Substitutions in a nanobody designed against a fungal RlpA-like protein

An aspartate on a strand of the target, hydrogen-bonded to both a histidine and a tyrosine of the starting nanobody, was the most distinctive residue of the site. The target was an RlpA-like double-psi beta-barrel domain-containing protein from Agaricomycetes. All structures were predicted, and each effect was judged from a model's interface score, with nothing measured in the laboratory.

Target: MQFSMIAKFALLSLAASFAHGTPLASGEGQLERRQSYSNARMTWYNADGTGSCGNTVTNSEYIVALDSALYDSGAHCGKSITIEYDGKTAQATIADECPGCPSGGLDLTESLFEHFASLDVGVIYGDWYYN

Starting nanobody: QVQLVESGGGLVQAGGSLRLSCAASGSISSDNVMGWYRQAPGKQRELVATITSGGSTDYADSVKGRFTISRDNAKNTVYLQMNSLKPEDTAVYYCRHYDYLRGGHKYYWGQGTQVTVSS

Computed backbone of the complex, before any changes:
């Protein structure tokens, strides 16, 4: 008779999201307050001129353009992010909109991209989060 | 290396319509995105609508159902049909062009065209 308290543990495998740049979902441990994006597509562009946030930007600054959904009509203009790729990190500022970027994707200034890889690489996939 | 020429702005009464055009010339790839932004005095530029060379469109919530973006790929020209105009649509409207290439692309702006909607 007796008691027993055997909880049968059924493992549900969660299908990982394959949408690159999608925020990571955590079932436990809740990583509040800091949205992060993994394996996000990152390209580079010639940023000299006025960005969509209204400020003048240069290729030597560390700035990024967000995809249109995350850009959200400029709601994140001026915010700082951290980018990680291949063991390297950099901080950058949101200053532009990239309508051609996929969800969670970034378009980096030339100097910022060069911090991570040669411009000839063209596209890298890294992680980023709001600071 | 890409030049953008906007036209079609002007003064119109509330409830009226305007059609903006933006012709792109120069070194234009076949795979690009064109769009319209607007900027009212004292405000940031905001995206109004985009269209890919394949015809996929996106709109700001504030203009959905009233504005229609379209393009003529043979002329590299994008259009913004603006219907049911309201005084809050008053702004300078800017055309923007993006090459949809891997790395090395540039974003371009036109000079802008004024749209004024009187009440």
């Amino acid at each position: 008779m007796q008691f027993s308290m055997i909880a049968k543990f059924a493992l549900l495998s969660l299908a990982a999201s394959f949408a690159h740049g999608t925020p990571l979902a955590s079932g436990e441990g809740q990583l509040e307050r800091r949205q992060s994006y993994s394996n996000a597509r990152m390209t580079w562009y010639n940023a000299d001129g006025t960005g969509s946030c209204g400020n003048t930007v240069t290729n030597s600054e560390y700035i990024v353009a967000l995809d249109s959904a995350l850009y959200d009509s400029g709601a994140h203009c001026g915010k700082s992010i951290t980018i990680e790729y291949d063991g390297k990190t950099a901080q950058a500022t949101i200053a532009d909109e990239c309508p051609g970027c996929p969800s969670g994707g970034l378009d980096l200034t030339e100097s910022l991209f060069e911090h991570f890889a040669s411009l000839d690489v063209g596209v890298i996939y890294g992680d980023w989060y709001y600071n | 290396q890409v030049q953008l020429v906007e036209s079609g702005g002007g003064l119109v009464q509330a409830g009226g319509s305007l059609r903006l055009s933006c012709a792109a010339s120069g070194s234009i790839s076949s795979d690009n995105v064109m769009g319209w932004y607007r900027q009212a005095p004292g405000k940031q530029r905001e995206l109004v609508a985009t269209i890919t060379s394949g015809g996929s469109t996106d709109y700001a919530d504030s203009v959905k159902g009233r504005f229609t973006i379209s393009r003529d790929n043979a002329k590299n020209t994008v259009y913004l049909q603006m219907n049911s105009l309201k005084p809050e649509d008053t702004a300078v409207y800017y055309c923007r062009h993006y090459d949809y290439l891997r790395g090395g692309h540039k974003y371009y702006w036109g000079q802008g065209t004024q749209v004024t909607v009187s009440s």

Both chains were numbered sequentially, without an antibody numbering scheme. The aspartate was target D107, and its partners were binder H105 and Y107 in CDR3, the third binding loop. Binder framework residues Y37, L47 and W109 also touched the target. Each design was made from, and compared with, the best so far, called the working design.

The first design carried R96Y/Y100V in CDR3. Binder R96 had formed a salt bridge with target D96, while binder Y100 had rested on target G100 and hydrogen-bonded to its backbone. The modelled interaction got weaker, and no reliable pose emerged. Losing the charge pair was a plausible cause, although the smaller valine may have contributed.

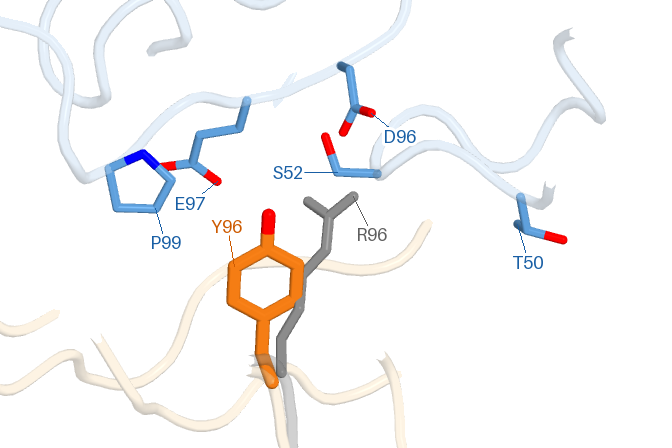
R96Y overlaid on the earlier pose near target D96 and E97, with the old side chain gray, the new one orange and target residues blue. Here and below, any dashes link polar atoms that lie close in one sampled model; the discussion ignores those that don't recur across predictions.

H105I replaced a histidine that lay against target T43, Y45 and D107, hydrogen-bonded to the last, and paired backbones with target N46. The design scored far below the working design and could not be placed with confidence. Isoleucine probably suited this partly polar spot poorly, having no side-chain donor for the aspartate.

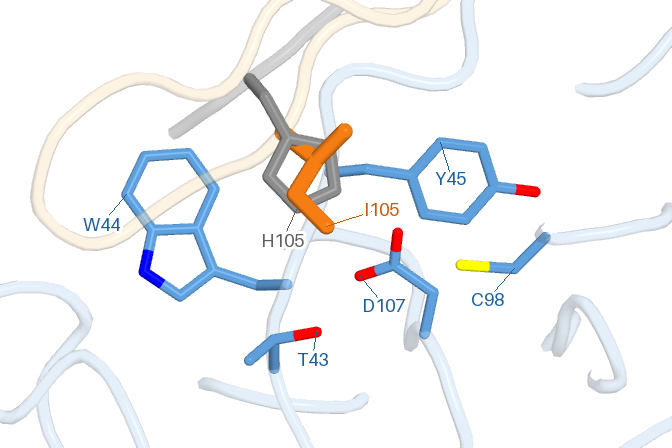
H105I with target T43, Y45 and D107.

G104S/Y107R changed two CDR3 residues. The glycine had shared a backbone hydrogen bond with target W44, and the tyrosine had packed against target Y45 and D96 while bonding to target D107. The pair was inferior by the score and left the pose uncertain. Arginine might have complemented the aspartates, but any such benefit apparently failed to offset losing the ring, the glycine's flexibility, or both.

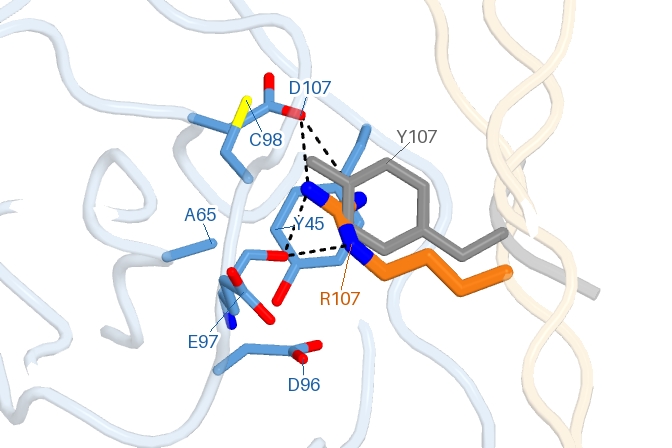
Y107R with target Y45, D96 and D107.

H105M returned to the histidine beside target T43, Y45 and D107. The modelled interaction weakened, though less than with isoleucine, and no dependable pose was found. Flexible methionine may have fitted more easily, but it too lacked the polar ring.

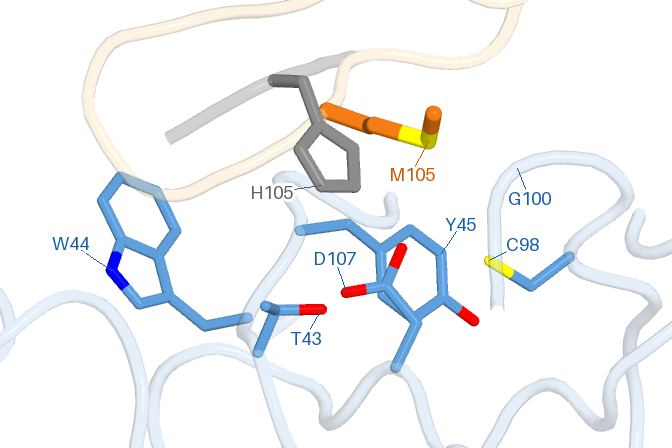
H105M with target T43, Y45 and D107.

R96I/G103E/Y107H altered the arginine paired with target D96, a glycine that grazed target T43, W44 and G122, and the tyrosine bonded to target D107. It scored far below the working design, with its placement unresolved. Removing a positive charge and adding a negative one probably suited this acidic surface badly, though no substitution was isolated.

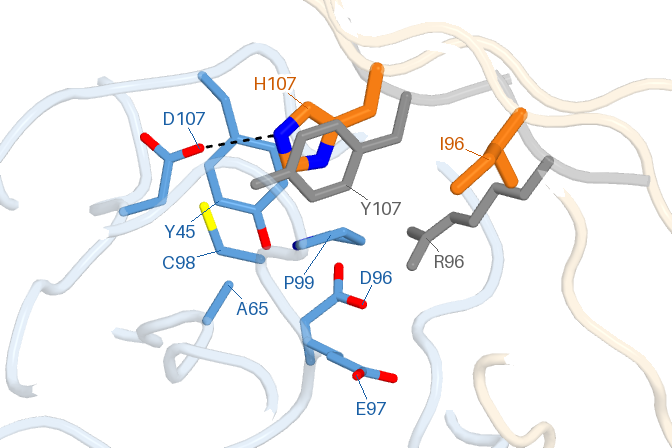
Y107H and R96I with target Y45, D96 and D107.

G103M alone gave a long, nonpolar side chain to the position that had brushed target T43, W44 and G122. The modelled interaction became much stronger, and this became the working design. Methionine packed against target D120 and G122, probably covering surface that glycine had left open.

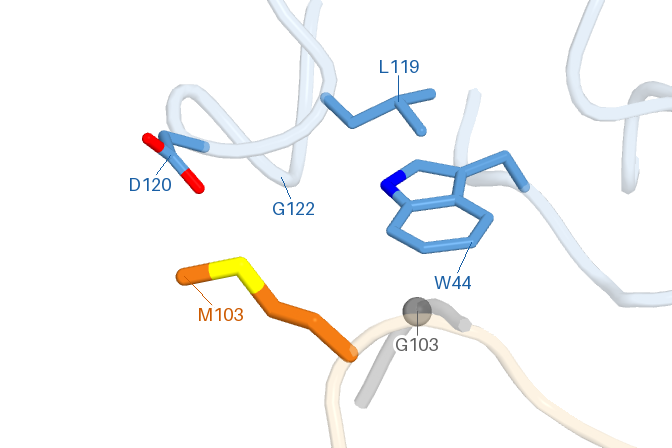
G103M with target W44, D120 and G122.

Y100F/H105Q came next. Binder Y100 now touched target C98 as well as G100, and binder H105, still bonded to target D107, paired backbones with both target W44 and N46. The design was far inferior by the score. Phenylalanine stayed on target G100, but glutamine merely skimmed target N46, and binder M103 and Y107 lost their packing on target D120 and D96, respectively. The histidine therefore seemed to steady the surrounding loop.

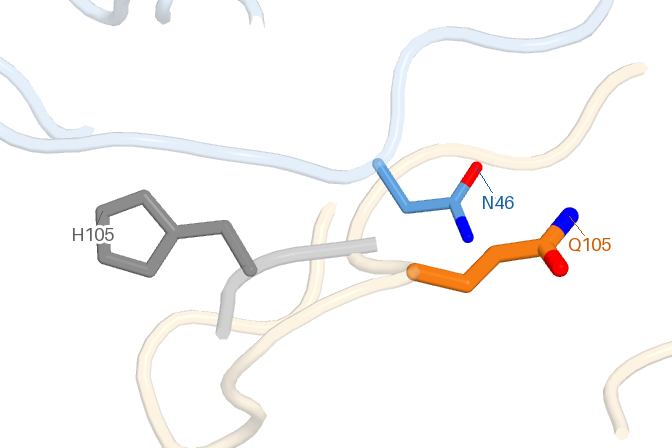
H105Q with target N46, the old binder overlaid on the new pose.

Y107M exchanged only the tyrosine that met target Y45, D96 and D107. The modelled interaction got much weaker, with no trustworthy pose. Hydrophobic bulk was apparently no replacement for a flat ring bearing a hydroxyl.

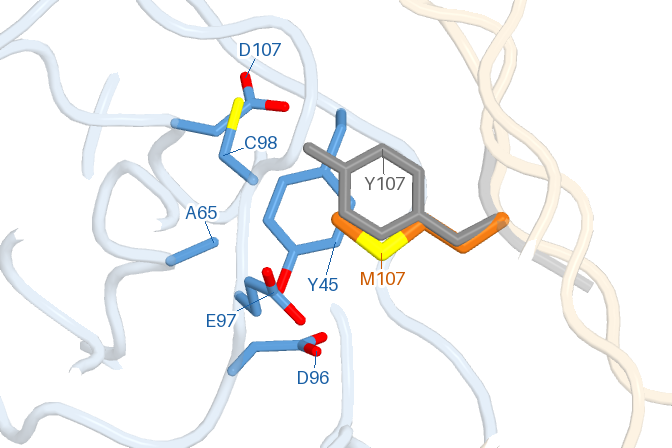
Y107M with target Y45, D96 and D107.

Y98K put lysine in place of a CDR3 ring resting on target P99. The result scored far below the working design. Lysine formed a salt bridge with target D107, and binder E46 and R96 gained contacts, but binder Y100 left target C98 and binder W109 lost packing on target T50. The new charge pair probably could not repay the loss of aromatic packing on proline.

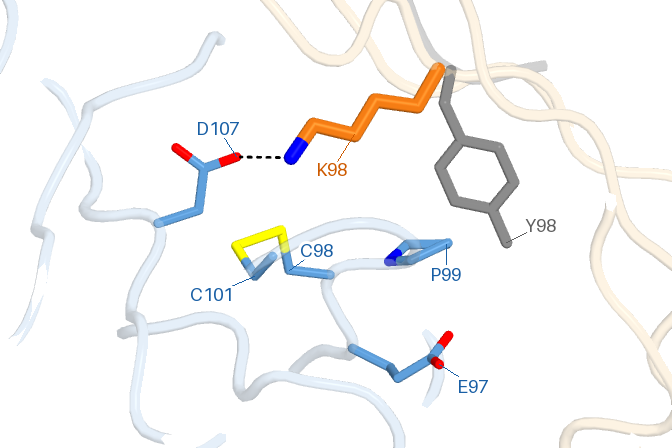
Y98K with target P99 and D107.

H105Q/K106R/Y107R changed both partners of target D107 and the intervening lysine, which lay against target N46. This design was far inferior by the score and had no credible pose. Losing both rings was the likely cause, leaving the effect of K106R unknown.

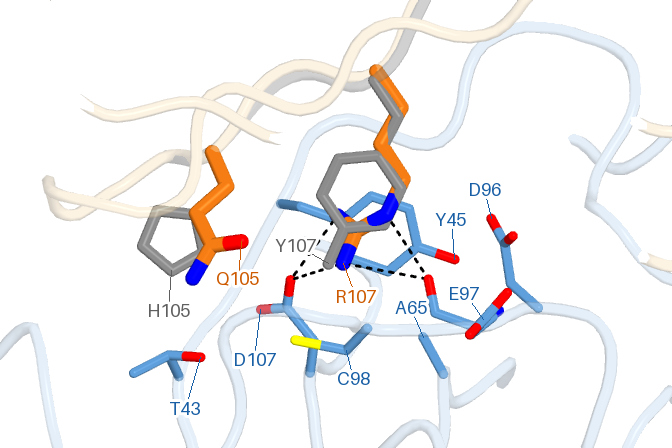
Y107R and H105Q with target Y45, D96 and D107.

S56R/G104L combined a CDR2 position lacking steady target contact with the glycine that now lightly touched target W44 and Y45. The modelled interaction weakened greatly, and the nanobody could not be positioned reliably. Leucine may have distorted the loop, but its effect was not separated from the arginine's.

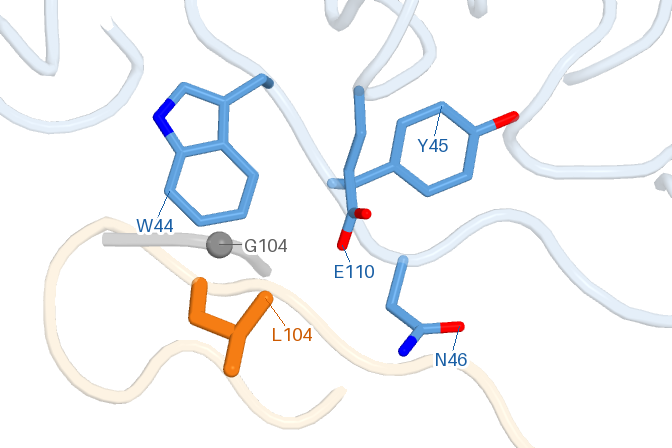
G104L with target W44 and Y45.

Y98N/Y100L/Y107F replaced the tyrosines on target P99, on target C98 and G100, and beside target D107. It scored far below the working design. Asparagine hardly reached the proline, leucine held only target G100, and phenylalanine kept the packing on target Y45 and D96 without the hydrogen bond. Binder M103 shifted from target D120 to T43 and V123, and binder H105 lost contacts. Several losses probably added up.

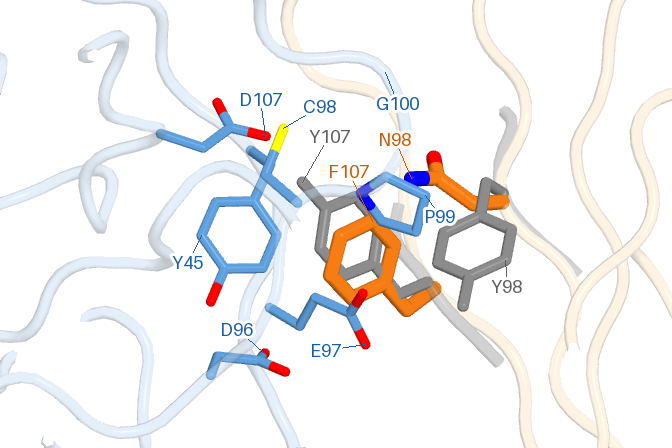
Y107F and Y98N with target Y45, P99 and D107.

V33L/Y100F enlarged a CDR1 valine that had no consistent target contact and removed the hydroxyl from the ring on target C98 and G100. The modelled interaction got stronger, and both substitutions entered the working design. Leucine reached target P99, as did binder L47, while phenylalanine kept the ring's packing and binder Y107 gained target A65. Fuller enclosure of the proline was a likely benefit. The hydroxyl appeared dispensable, pointing to H105Q as the problem in the earlier pairing.

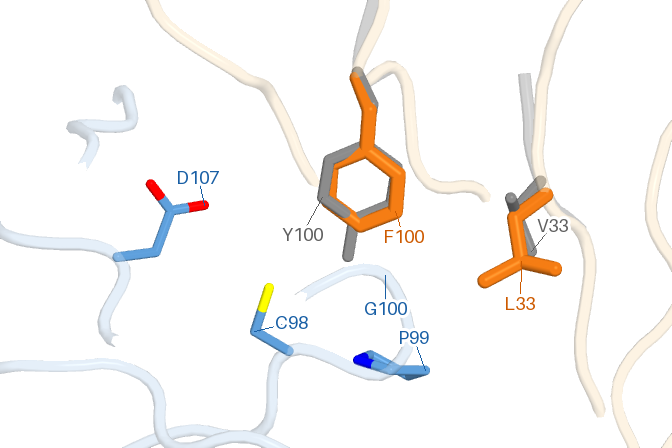
Y100F and V33L with target C98, P99 and G100.

Y98F removed the hydroxyl from the ring lying on target P99. The design was superior by the score and was carried forward. Phenylalanine packed on the same proline, so the contacts did not explain the gain.

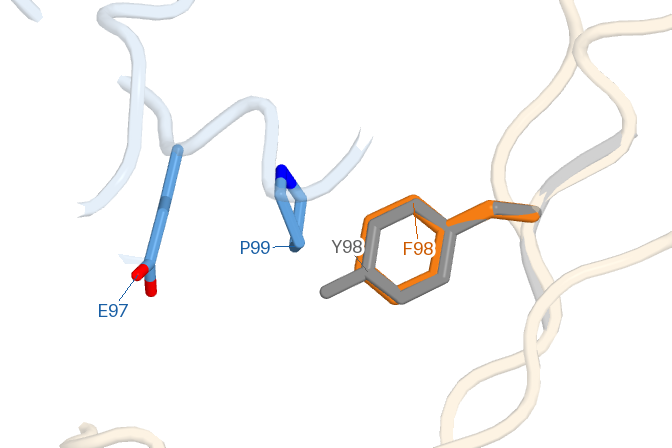
Y98F with target E97 and P99.

G104L was then tested alone, at the glycine bordering target W44 and Y45. It scored far below the working design. Leucine scarcely touched target W44, binder H105 lost its backbone bond to that residue, and binder Y107 traded target D96 for C98. The loop probably needed glycine's small size or backbone freedom.

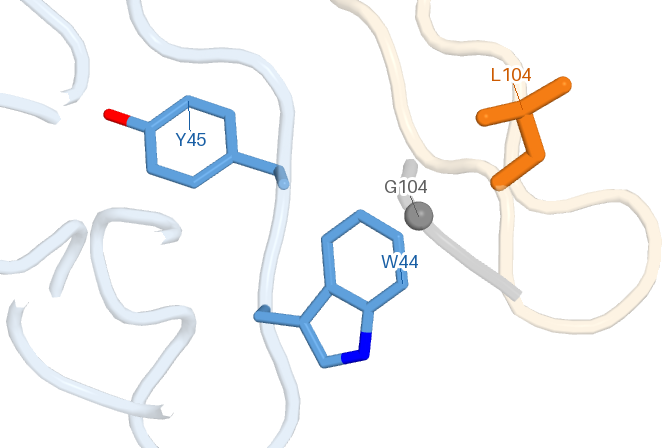
G104L with target W44 and Y45.

L33I/K106G/Y107R changed the leucine on target P99, the lysine now hydrogen-bonded to target N46, and the tyrosine contacting target Y45, A65, D96 and D107. The modelled interaction became far weaker, and the pose was undetermined. Losing the tyrosine was again suspect, although glycine also removed the side chain that had met target N46.

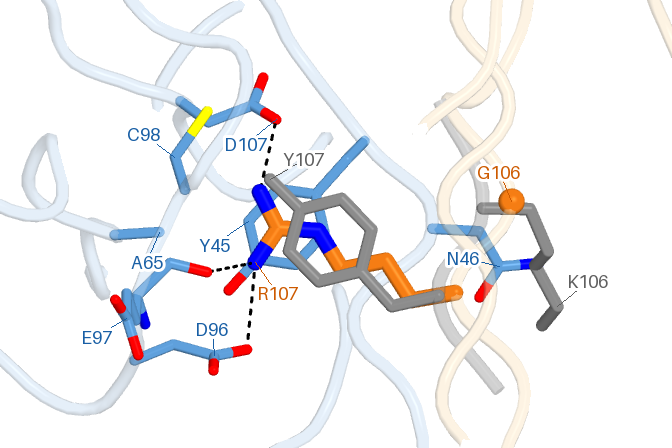
Y107R and K106G with target Y45, N46 and D107.

Y107D placed a short acidic side chain where the ring had met target Y45, A65, D96 and D107. It was far inferior by the score and yielded no convincing pose. Repulsion from the target's aspartates probably compounded the lost packing.

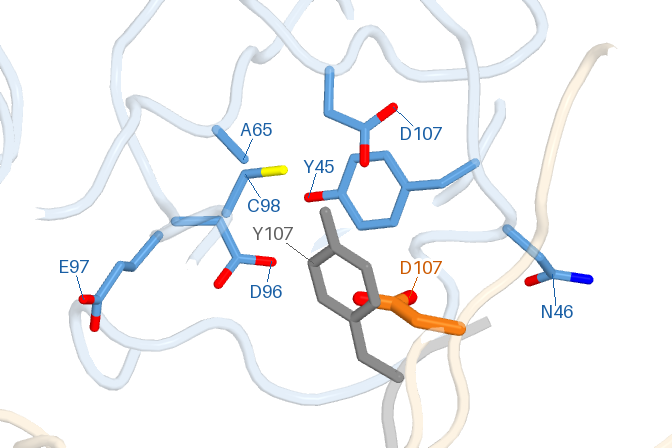
Y107D with target Y45, D96 and D107.

L33I/F98W/K106R changed two residues on target P99 and the lysine bonded to target N46. It scored above the working design and replaced it. Isoleucine and tryptophan both packed on the proline, and tryptophan also hydrogen-bonded to the backbone of target E97. Arginine lay against target N46 without lysine's hydrogen bond, and binder L47 left the proline. The tryptophan's bond may have helped, but no substitution could be credited separately.

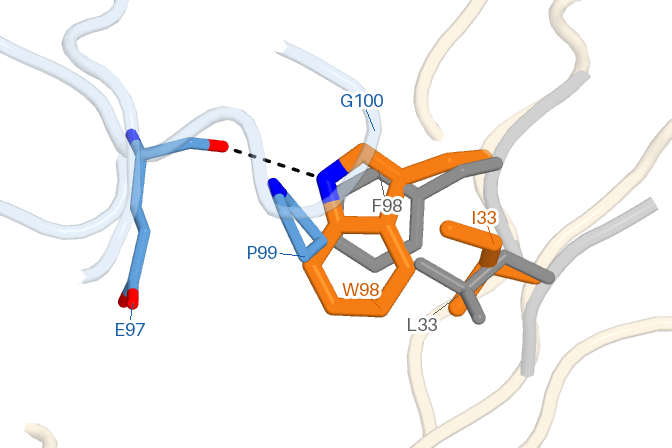
L33I and F98W with target E97 and P99.

This last design was the best overall. It carried V33I/Y98W/Y100F/G103M/K106R, scored far above the starting nanobody and had a confidently predicted interface.

Final nanobody: QVQLVESGGGLVQAGGSLRLSCAASGSISSDNIMGWYRQAPGKQRELVATITSGGSTDYADSVKGRFTISRDNAKNTVYLQMNSLKPEDTAVYYCRHWDFLRMGHRYYWGQGTQVTVSS

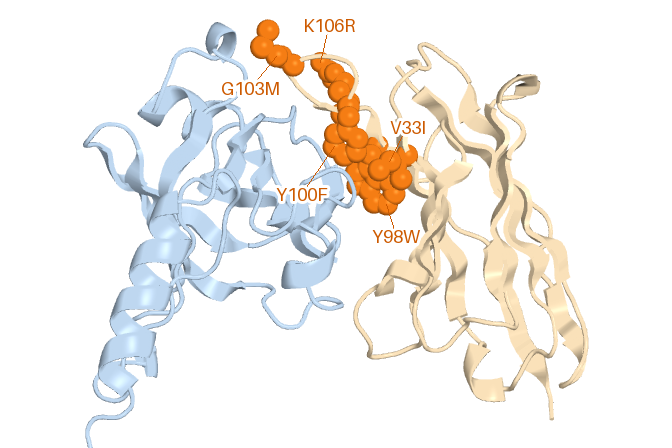
The final complex, with the target pale blue, the binder pale orange and side chains differing from the start as orange spheres.

Overall, the predictions favored keeping binder H105 and Y107, polar rings that packed on target Y45 and hydrogen-bonded to target D107. They also favored binder R96 opposite target D96, though it was never changed alone. Around target C98, P99 and G100, they preferred aromatic rings at binder positions 98 and 100, with no need for hydroxyls, and leucine or isoleucine at 33. Methionine at binder position 103, reaching target W44, D120 and G122, gave the one large gain. Lysine or arginine suited binder position 106 beside target N46, while the untested framework residues Y37, L47 and W109 held target T50, S52 and E97. The changes to avoid were bulk at binder G104, replacement of H105 or Y107, and trading a packed ring for a charge, even one that formed a salt bridge.